Antibody substitutions against a CpXC domain-containing protein

The target is a CpXC domain-containing protein from an Armatimonadota bacterium.

Target sequence: MSIEREYTLTCSCGRMFHADLYDSVNVTAEPELRASILARNLNVVECPRCHRQAYVDKPFLYHDMERELLLYIYPAACAPQEAGLRAEISRCVRRIPHQAALQRKKIDVVFGMDRLVALLSAQDAGTPRAERN

Starting antibody Fv, numbered sequentially along each chain: VH: EVQLVESGGGLVQPGGSLRLSCAASGFTFGFYISHWVRQAPGKGLEWVASINFGSSSKSYADSVKGRFTISADTSKNTAYLQMNSLRAEDTAVYYCARTKVYEAGGFIVRSNPFDYWGQGTLVTVSS VL: DIQMTQSPSSLSASVGDRVTITCRASQSISSSLAWYQQKPGKAPKLLIYSASSLQSGVPSRFSGSRSGTDFTLTISSLQPEDFATYYCQQAYYFEATFGQGTKVEIK

Co-folded model of the target and the binder:
Amino acid sequence: MSIEREYTLTCSCGRMFHADLYDSVNVTAEPELRASILARNLNVVECPRCHRQAYVDKPFLYHDMERELLLYIYPAACAPQEAGLRAEISRCVRRIPHQAALQRKKIDVVFGMDRLVALLSAQDAGTPRAERN
Amino acid sequence: EVQLVESGGGLVQPGGSLRLSCAASGFTFGFYISHWVRQAPGKGLEWVASINFGSSSKSYADSVKGRFTISADTSKNTAYLQMNSLRAEDTAVYYCARTKVYEAGGFIVRSNPFDYWGQGTLVTVSS
Amino acid sequence: DIQMTQSPSSLSASVGDRVTITCRASQSISSSLAWYQQKPGKAPKLLIYSASSLQSGVPSRFSGSRSGTDFTLTISSLQPEDFATYYCQQAYYFEATFGQGTKVEIK
């Protein structure tokens, strides 16, 4: 199941507002969310006053049950901390006993939405773009 | 998971000084606003000071301005409270707390006001 | 400076009772209010954020609501483990302001 949570945002124009943002996305249960990621619409906010738009580069979990893939999506700026993040993930996963489905999953870390979109586009492509011709 | 651990509390005479530390154990990322909140014996919660780890912007309650200084060492993931000219009314358990903040395209984004709390450290100011 | 006026200062109730605690902000804070539970000798524990959003791991008997600058914490069926002091906190500014607390005692 996908999980949304309410966040408080303060725009540079001074306006404060609330938005529901995804902390976890299950693209098997909700396939439309995978399309939203590819369209760069997931976790995008718009200020109700000045109409500034931005992607909120915060952590979320990407779960694809069909590919047995569990991706921890972190802010792009966190890339230098990859080793520490992977160690923390490994420690947390080991504390979840007797989950055979979790043991079969590929667990990986992705830094930023650009990298996630590239990964999903490669999954869809199957055939490299140059082969169209 | 993140845990906050305060240290540096103790018994001190009026006019004395103490330095409190709040270290995060476990891995953390993003930007934080670190807070000190105190609770006198049998009393309620009182916000004391805050520091934004990203901008180094600081704020203080009126009751401590000029006597207390908040600081941070982001490389050690640690916040500090330097308490000078201590008075009997500063006797309290001092908690550290943090707000996790994300910055994105002209927005500051948070989910909770105080996402993490330490267990507290006791400061007793007595002659 | 935003003042948070919390009432009552204490109350006694029986297990199973519906308990309501109120908090009034001295000015608009939108929905930026949190509720905390604190047991003796322990750090405060977040229950409700953004006036009505339940923190993960908090029992569903806890709920929050807002009407203008008036905020309410409700415990639908009081349990023995709910003996504690409850604080509201304005979260509109990072310079937090807490209510004075409400002590809930089990009869």

All structures and binding effects here are computed, not measured, and may be mistaken.

Variant 1. What does heavy-chain E103→Y, in CDR-H3, do? Result: The variant is a better predicted binder and becomes the parent sequence. Neither glutamate nor tyrosine holds a steady contact with the target. Elsewhere, hydrogen bonds appear from the heavy-chain T28 backbone to target Q81 and from light-chain S32 to target H18. The benefit may be indirect, since contacts at position 103 do not explain it.

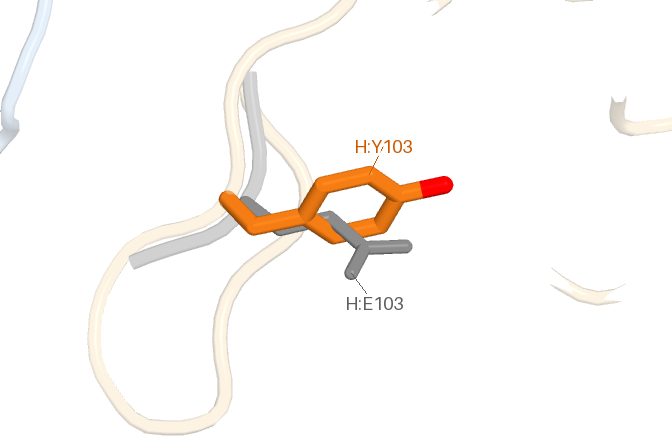
Heavy-chain E103→Y, with the old side chain gray and the new one orange; target residues, blue in these close-ups, are too distant to appear here. Only one of the repeated predictions is pictured each time, with dashes for its possible hydrogen bonds; only those that persist from model to model count as bonds in the text.

Variant 2. How does heavy-chain G30→D, in CDR-H1, fare? Result: It ranks worse than the parent sequence. Glycine only grazes target C78 and Q81, aspartate makes no lasting contact, and heavy-chain F27 loses target E88. Replacing flexible glycine with a charged residue may shift the loop without adding any interaction.

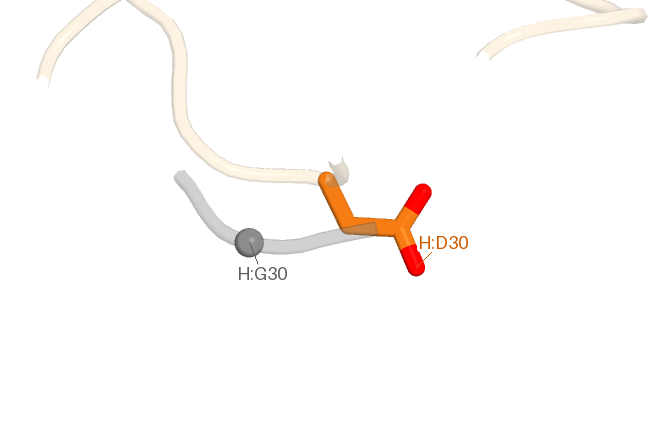
Heavy-chain G30→D, with the old binder laid onto the new pose and no target residue near enough to draw.

Variant 3. What follows from heavy-chain F29→E, in CDR-H1? Result: The predicted effect is negative. Phenylalanine nestles among target P59, Y74, C78 and L85, whereas glutamate reaches only C78. Heavy-chain F27 also loses target G84 and E88, and the bond from heavy-chain T28 to target Q81 disappears. A carboxylate probably suits this largely nonpolar patch poorly.

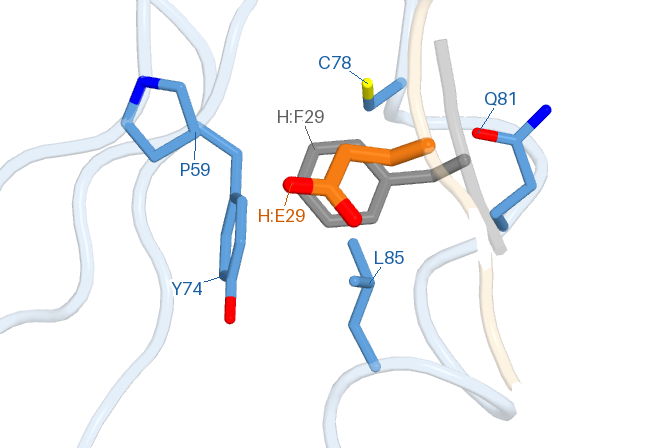
Heavy-chain F29→E with target P59, Y74, C78, Q81 and L85.

Variant 4. What happens with heavy-chain Y102→G, in CDR-H3? Result: This is a far poorer predicted binder. Tyrosine lies against target K58 and P59, where a ring can cover the proline and the hydrocarbon part of the lysine. With glycine, the antibody cannot be placed on the target with confidence, so its contacts are unknown. Lost packing and a floppier loop are both plausible causes.

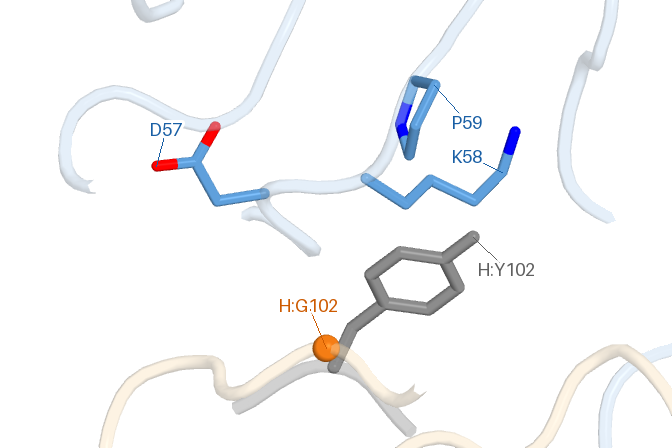
Heavy-chain Y102→G with target D57, K58 and P59.

Variant 5. How do heavy-chain Y102→N, I108→L and S111→Y, all in CDR-H3, work together? Result: The variant ranks far worse. Asparagine trades the packing against target K58 and P59 for a hydrogen bond to the target D57 backbone. Leucine keeps the backbone bond to target T10, and the new tyrosine touches target Y7, as serine does. Heavy-chain F27 loses target G84, L85 and E88. Removing the ring at 102 is a likely cause, consistent with variant 4, but the three effects cannot be separated.

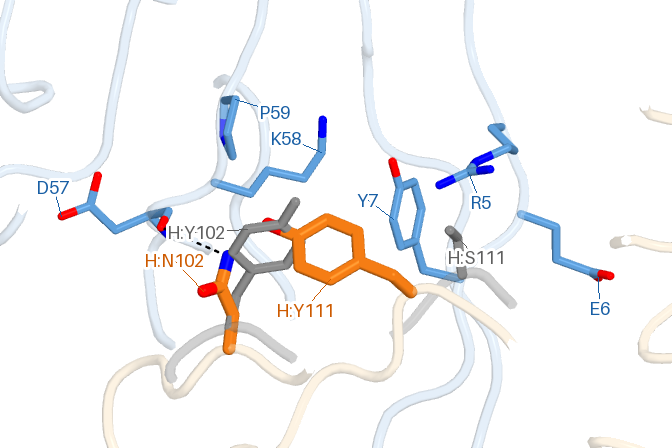
Heavy-chain S111→Y and Y102→N with target R5, E6, Y7, D57, K58 and P59.

Variant 6. What comes of heavy-chain F29→L and R110→I with light-chain S53→G? Result: The combination is a poorer predicted binder. Leucine holds none of the phenylalanine's contacts, and heavy-chain F27 loses target G84, L85 and E88. In CDR-H3, isoleucine preserves arginine's backbone bond and packing with target T8. Light-chain position 53, in CDR-L2, has no stable contact either way. The losses cluster in CDR-H1, which points to F29→L without isolating it.

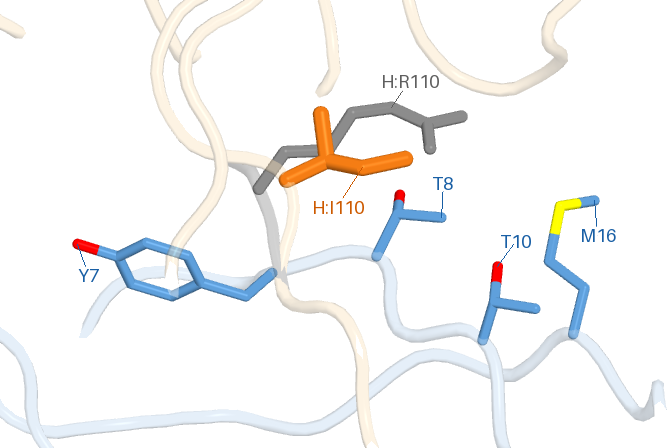
Heavy-chain R110→I with target Y7, T8, T10 and M16.

Variant 7. What is the effect of heavy-chain F29→Y, G30→N and S111→N? Result: The predicted effect is negative. Tyrosine touches target P75 and C78 but gives up P59, Y74 and L85, perhaps because its hydroxyl forces the ring to shift. Asparagine at 30 finds no steady partner, while asparagine at 111 adds a hydrogen bond to target Y7. Heavy-chain F27 again loses target G84, L85 and E88. The added bond apparently fails to offset the disturbance in CDR-H1, though no single substitution can be blamed.

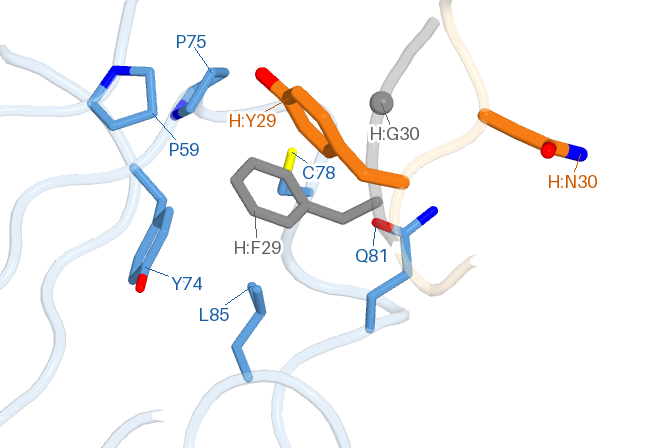
Heavy-chain F29→Y and G30→N with target P59, Y74, P75, C78, Q81 and L85.

Variant 8. How does heavy-chain F29→S compare with the parent sequence? Result: It ranks worse. Serine hydrogen-bonds to the backbone of target A77 and touches C78 and Q81, but leaves P59, Y74 and L85. Heavy-chain F27 loses the same three contacts as in variant 7. A small polar group seems a poor exchange for a ring that spans the patch.

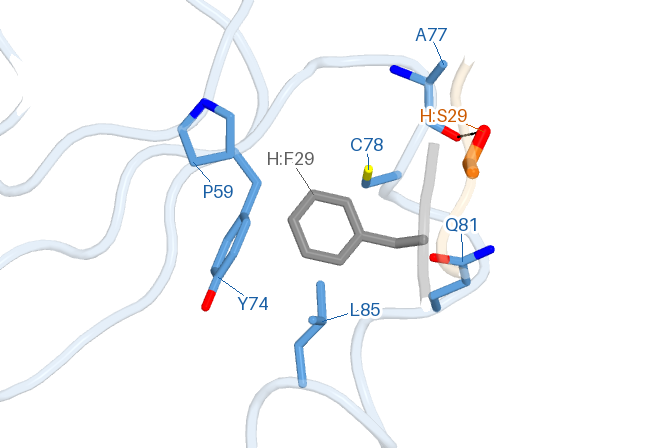
Heavy-chain F29→S with target P59, Y74, A77, C78, Q81 and L85.

Variant 9. What does heavy-chain F27→G, in CDR-H1, change? Result: The variant is a poorer predicted binder. Phenylalanine rests on target Q81, G84, L85 and E88, and glycine keeps no reliable contact. Because target G84 has no side chain, it probably leaves a flat spot on the helix that a broad ring covers well.

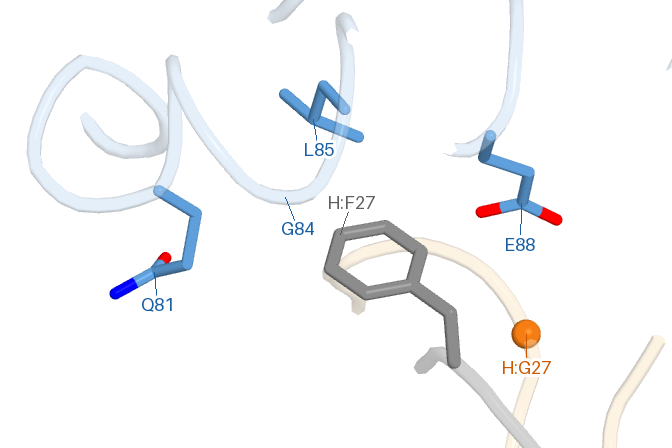
Heavy-chain F27→G with target Q81, G84, L85 and E88.

Variant 10. Where do heavy-chain Y102→F and I108→L with light-chain Q55→E leave the design? Result: It ranks about the same, and the parent sequence is retained. Phenylalanine preserves the packing against target K58 and P59, suggesting that the ring matters more than the hydroxyl. Leucine keeps the backbone bond to target T10. In CDR-L2, where glutamine has no steady contact, glutamate forms a salt bridge with target R5. That brings no net predicted gain, although small opposing effects could cancel.

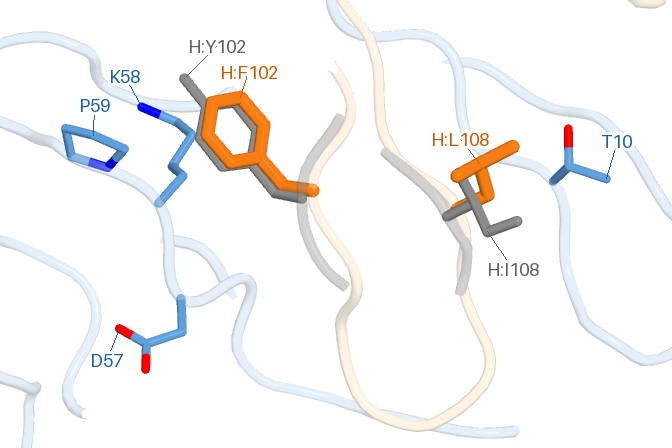
Heavy-chain Y102→F and I108→L with target T10, D57, K58 and P59.

Variant 11. What happens with heavy-chain F107→V, in CDR-H3? Result: The predicted effect is strongly negative. Phenylalanine sits in a pocket lined by target L9, C11, F17, V45, C47, R52 and A54, while valine reaches only L9 and C11. New hydrogen bonds elsewhere, to target R5 and T8, do not rescue the variant. Valine is hydrophobic too, so the likely problem is that it is too small to fill the pocket.

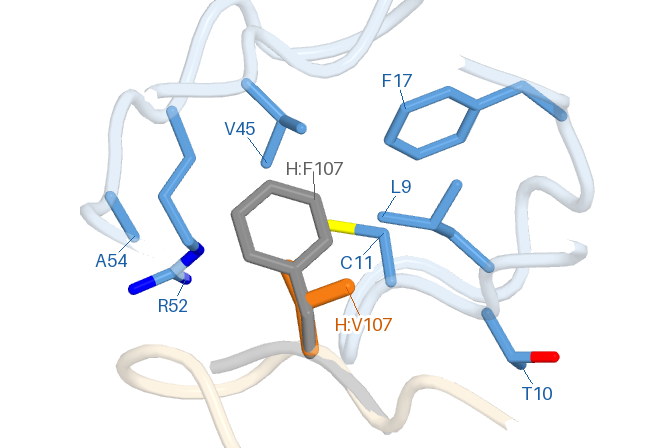
Heavy-chain F107→V with target L9, T10, C11, F17, V45, R52 and A54.

Variant 12. How does heavy-chain F29→L fare on its own? Result: It ranks worse. Leucine retains target Y74, C78 and L85 but misses P59. Heavy-chain N112 gains a hydrogen bond to target T8, while heavy-chain F27 loses target G84, L85 and E88. Every replacement tried at 29 comes with lost contacts at 27, so the phenylalanine may both fit its own patch and position its neighbor.

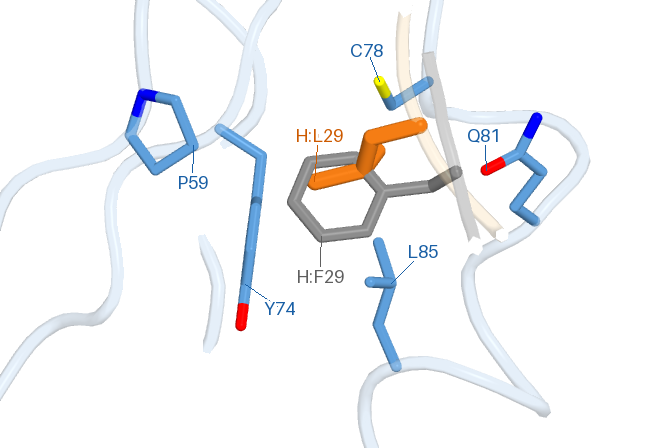
Heavy-chain F29→L with target P59, Y74, C78, Q81 and L85.

Variant 13. What do heavy-chain G106→P and R110→K with light-chain S30→N do? Result: Together they give a poorer predicted binder. Proline keeps the backbone bond to target S12 and adds contact with R52. Lysine meets target T8 just as arginine does. In CDR-L1, serine's hydrogen bond to target H18 gives way to a glancing touch by asparagine. That loss, or strain from proline in CDR-H3, could be responsible, but the contacts do not settle it.

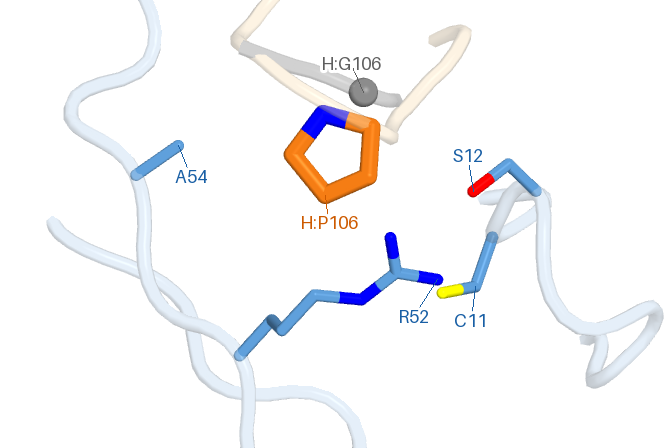
Heavy-chain G106→P with target C11, S12, R52 and A54.

Variant 14. What follows from heavy-chain F27→Y and I108→N with light-chain Y92→D? Result: The variant ranks far worse. Tyrosine at 27 keeps only target G84, losing Q81, L85 and E88. Asparagine retains the backbone bond to target T10, though it generally favors a strand shape less than isoleucine does. In CDR-L3, aspartate swaps tyrosine's packing against target M16 for a hydrogen bond to H18. Reduced nonpolar contact at two sites may explain the drop, with each substitution's share unknown.

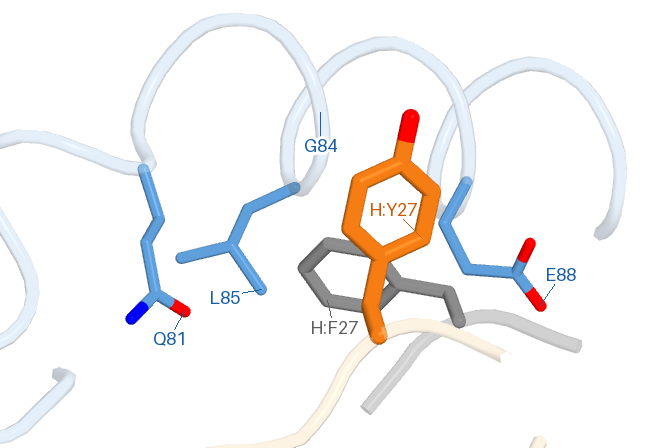
Heavy-chain F27→Y with target Q81, G84, L85 and E88.

Variant 15. How do heavy-chain G105→P and P113→V with light-chain S53→I fare? Result: The predicted effect is positive, and all three are carried forward. Where glycine only brushes target R52 and A54, proline packs against A54 and may stiffen CDR-H3. The residues at heavy-chain 113 and light-chain 53 start without steady contacts; now valine lightly touches target R5 and isoleucine lies against target I3. Heavy-chain Y102 gains target Y7, and heavy-chain R110 and N112 gain hydrogen bonds to target T10 and T8, respectively. A few contacts go, including that of heavy-chain F107 with target L9. Added nonpolar packing plausibly helps, but the credit belongs to the set.

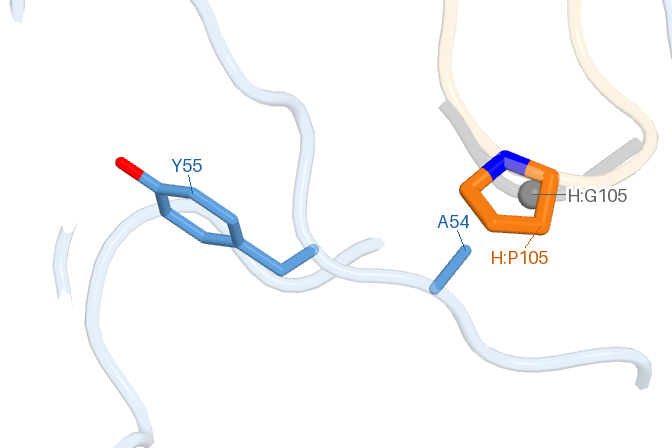
Heavy-chain G105→P with target A54 and Y55.

Variant 15 is the best design overall, carrying heavy-chain E103→Y, G105→P and P113→V and light-chain S53→I. It is a far better predicted binder than the starting antibody, and its interface is modelled with confidence.

Final sequence: VH: EVQLVESGGGLVQPGGSLRLSCAASGFTFGFYISHWVRQAPGKGLEWVASINFGSSSKSYADSVKGRFTISADTSKNTAYLQMNSLRAEDTAVYYCARTKVYYAPGFIVRSNVFDYWGQGTLVTVSS VL: DIQMTQSPSSLSASVGDRVTITCRASQSISSSLAWYQQKPGKAPKLLIYSASILQSGVPSRFSGSRSGTDFTLTISSLQPEDFATYYCQQAYYFEATFGQGTKVEIK

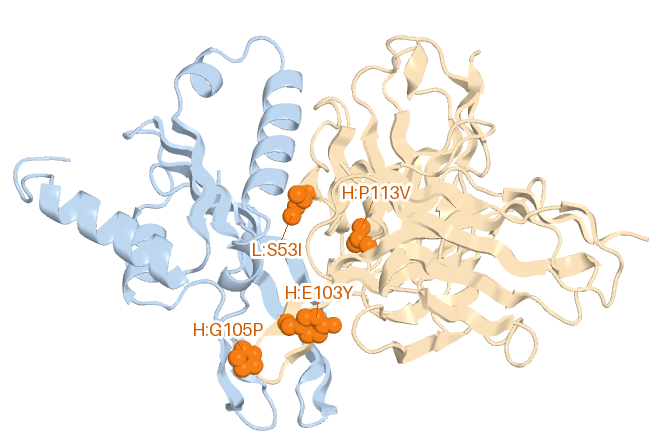
The final complex, with the target pale blue, the binder pale orange and side chains that differ from the start as orange spheres.

For this target, the predictions favor aromatic side chains at four heavy-chain positions. F107 fills the pocket around target C11, F17, V45 and A54. Position 102 needs a ring against target K58 and P59, with tyrosine retained and phenylalanine apparently tolerated. F29 covers target P59, Y74, C78 and L85, and F27 lies on the helix at target G84 and L85.

Between these anchors, heavy-chain positions 106, 108 and 110 make backbone hydrogen bonds to target S12, T10 and T8. These bonds survive the substitutions tried at those positions, though that alone does not preserve predicted binding. At the edges, the predictions favor tyrosine at heavy-chain 103, and heavy-chain P105 and V113 together with light-chain I53.

They argue against shrinking the aromatic anchors, placing aspartate at heavy-chain 30, or giving up broad nonpolar packing for an isolated hydrogen bond. At heavy-chain 27 and 29, no tested variant that replaces phenylalanine ranks as well as the parent sequence.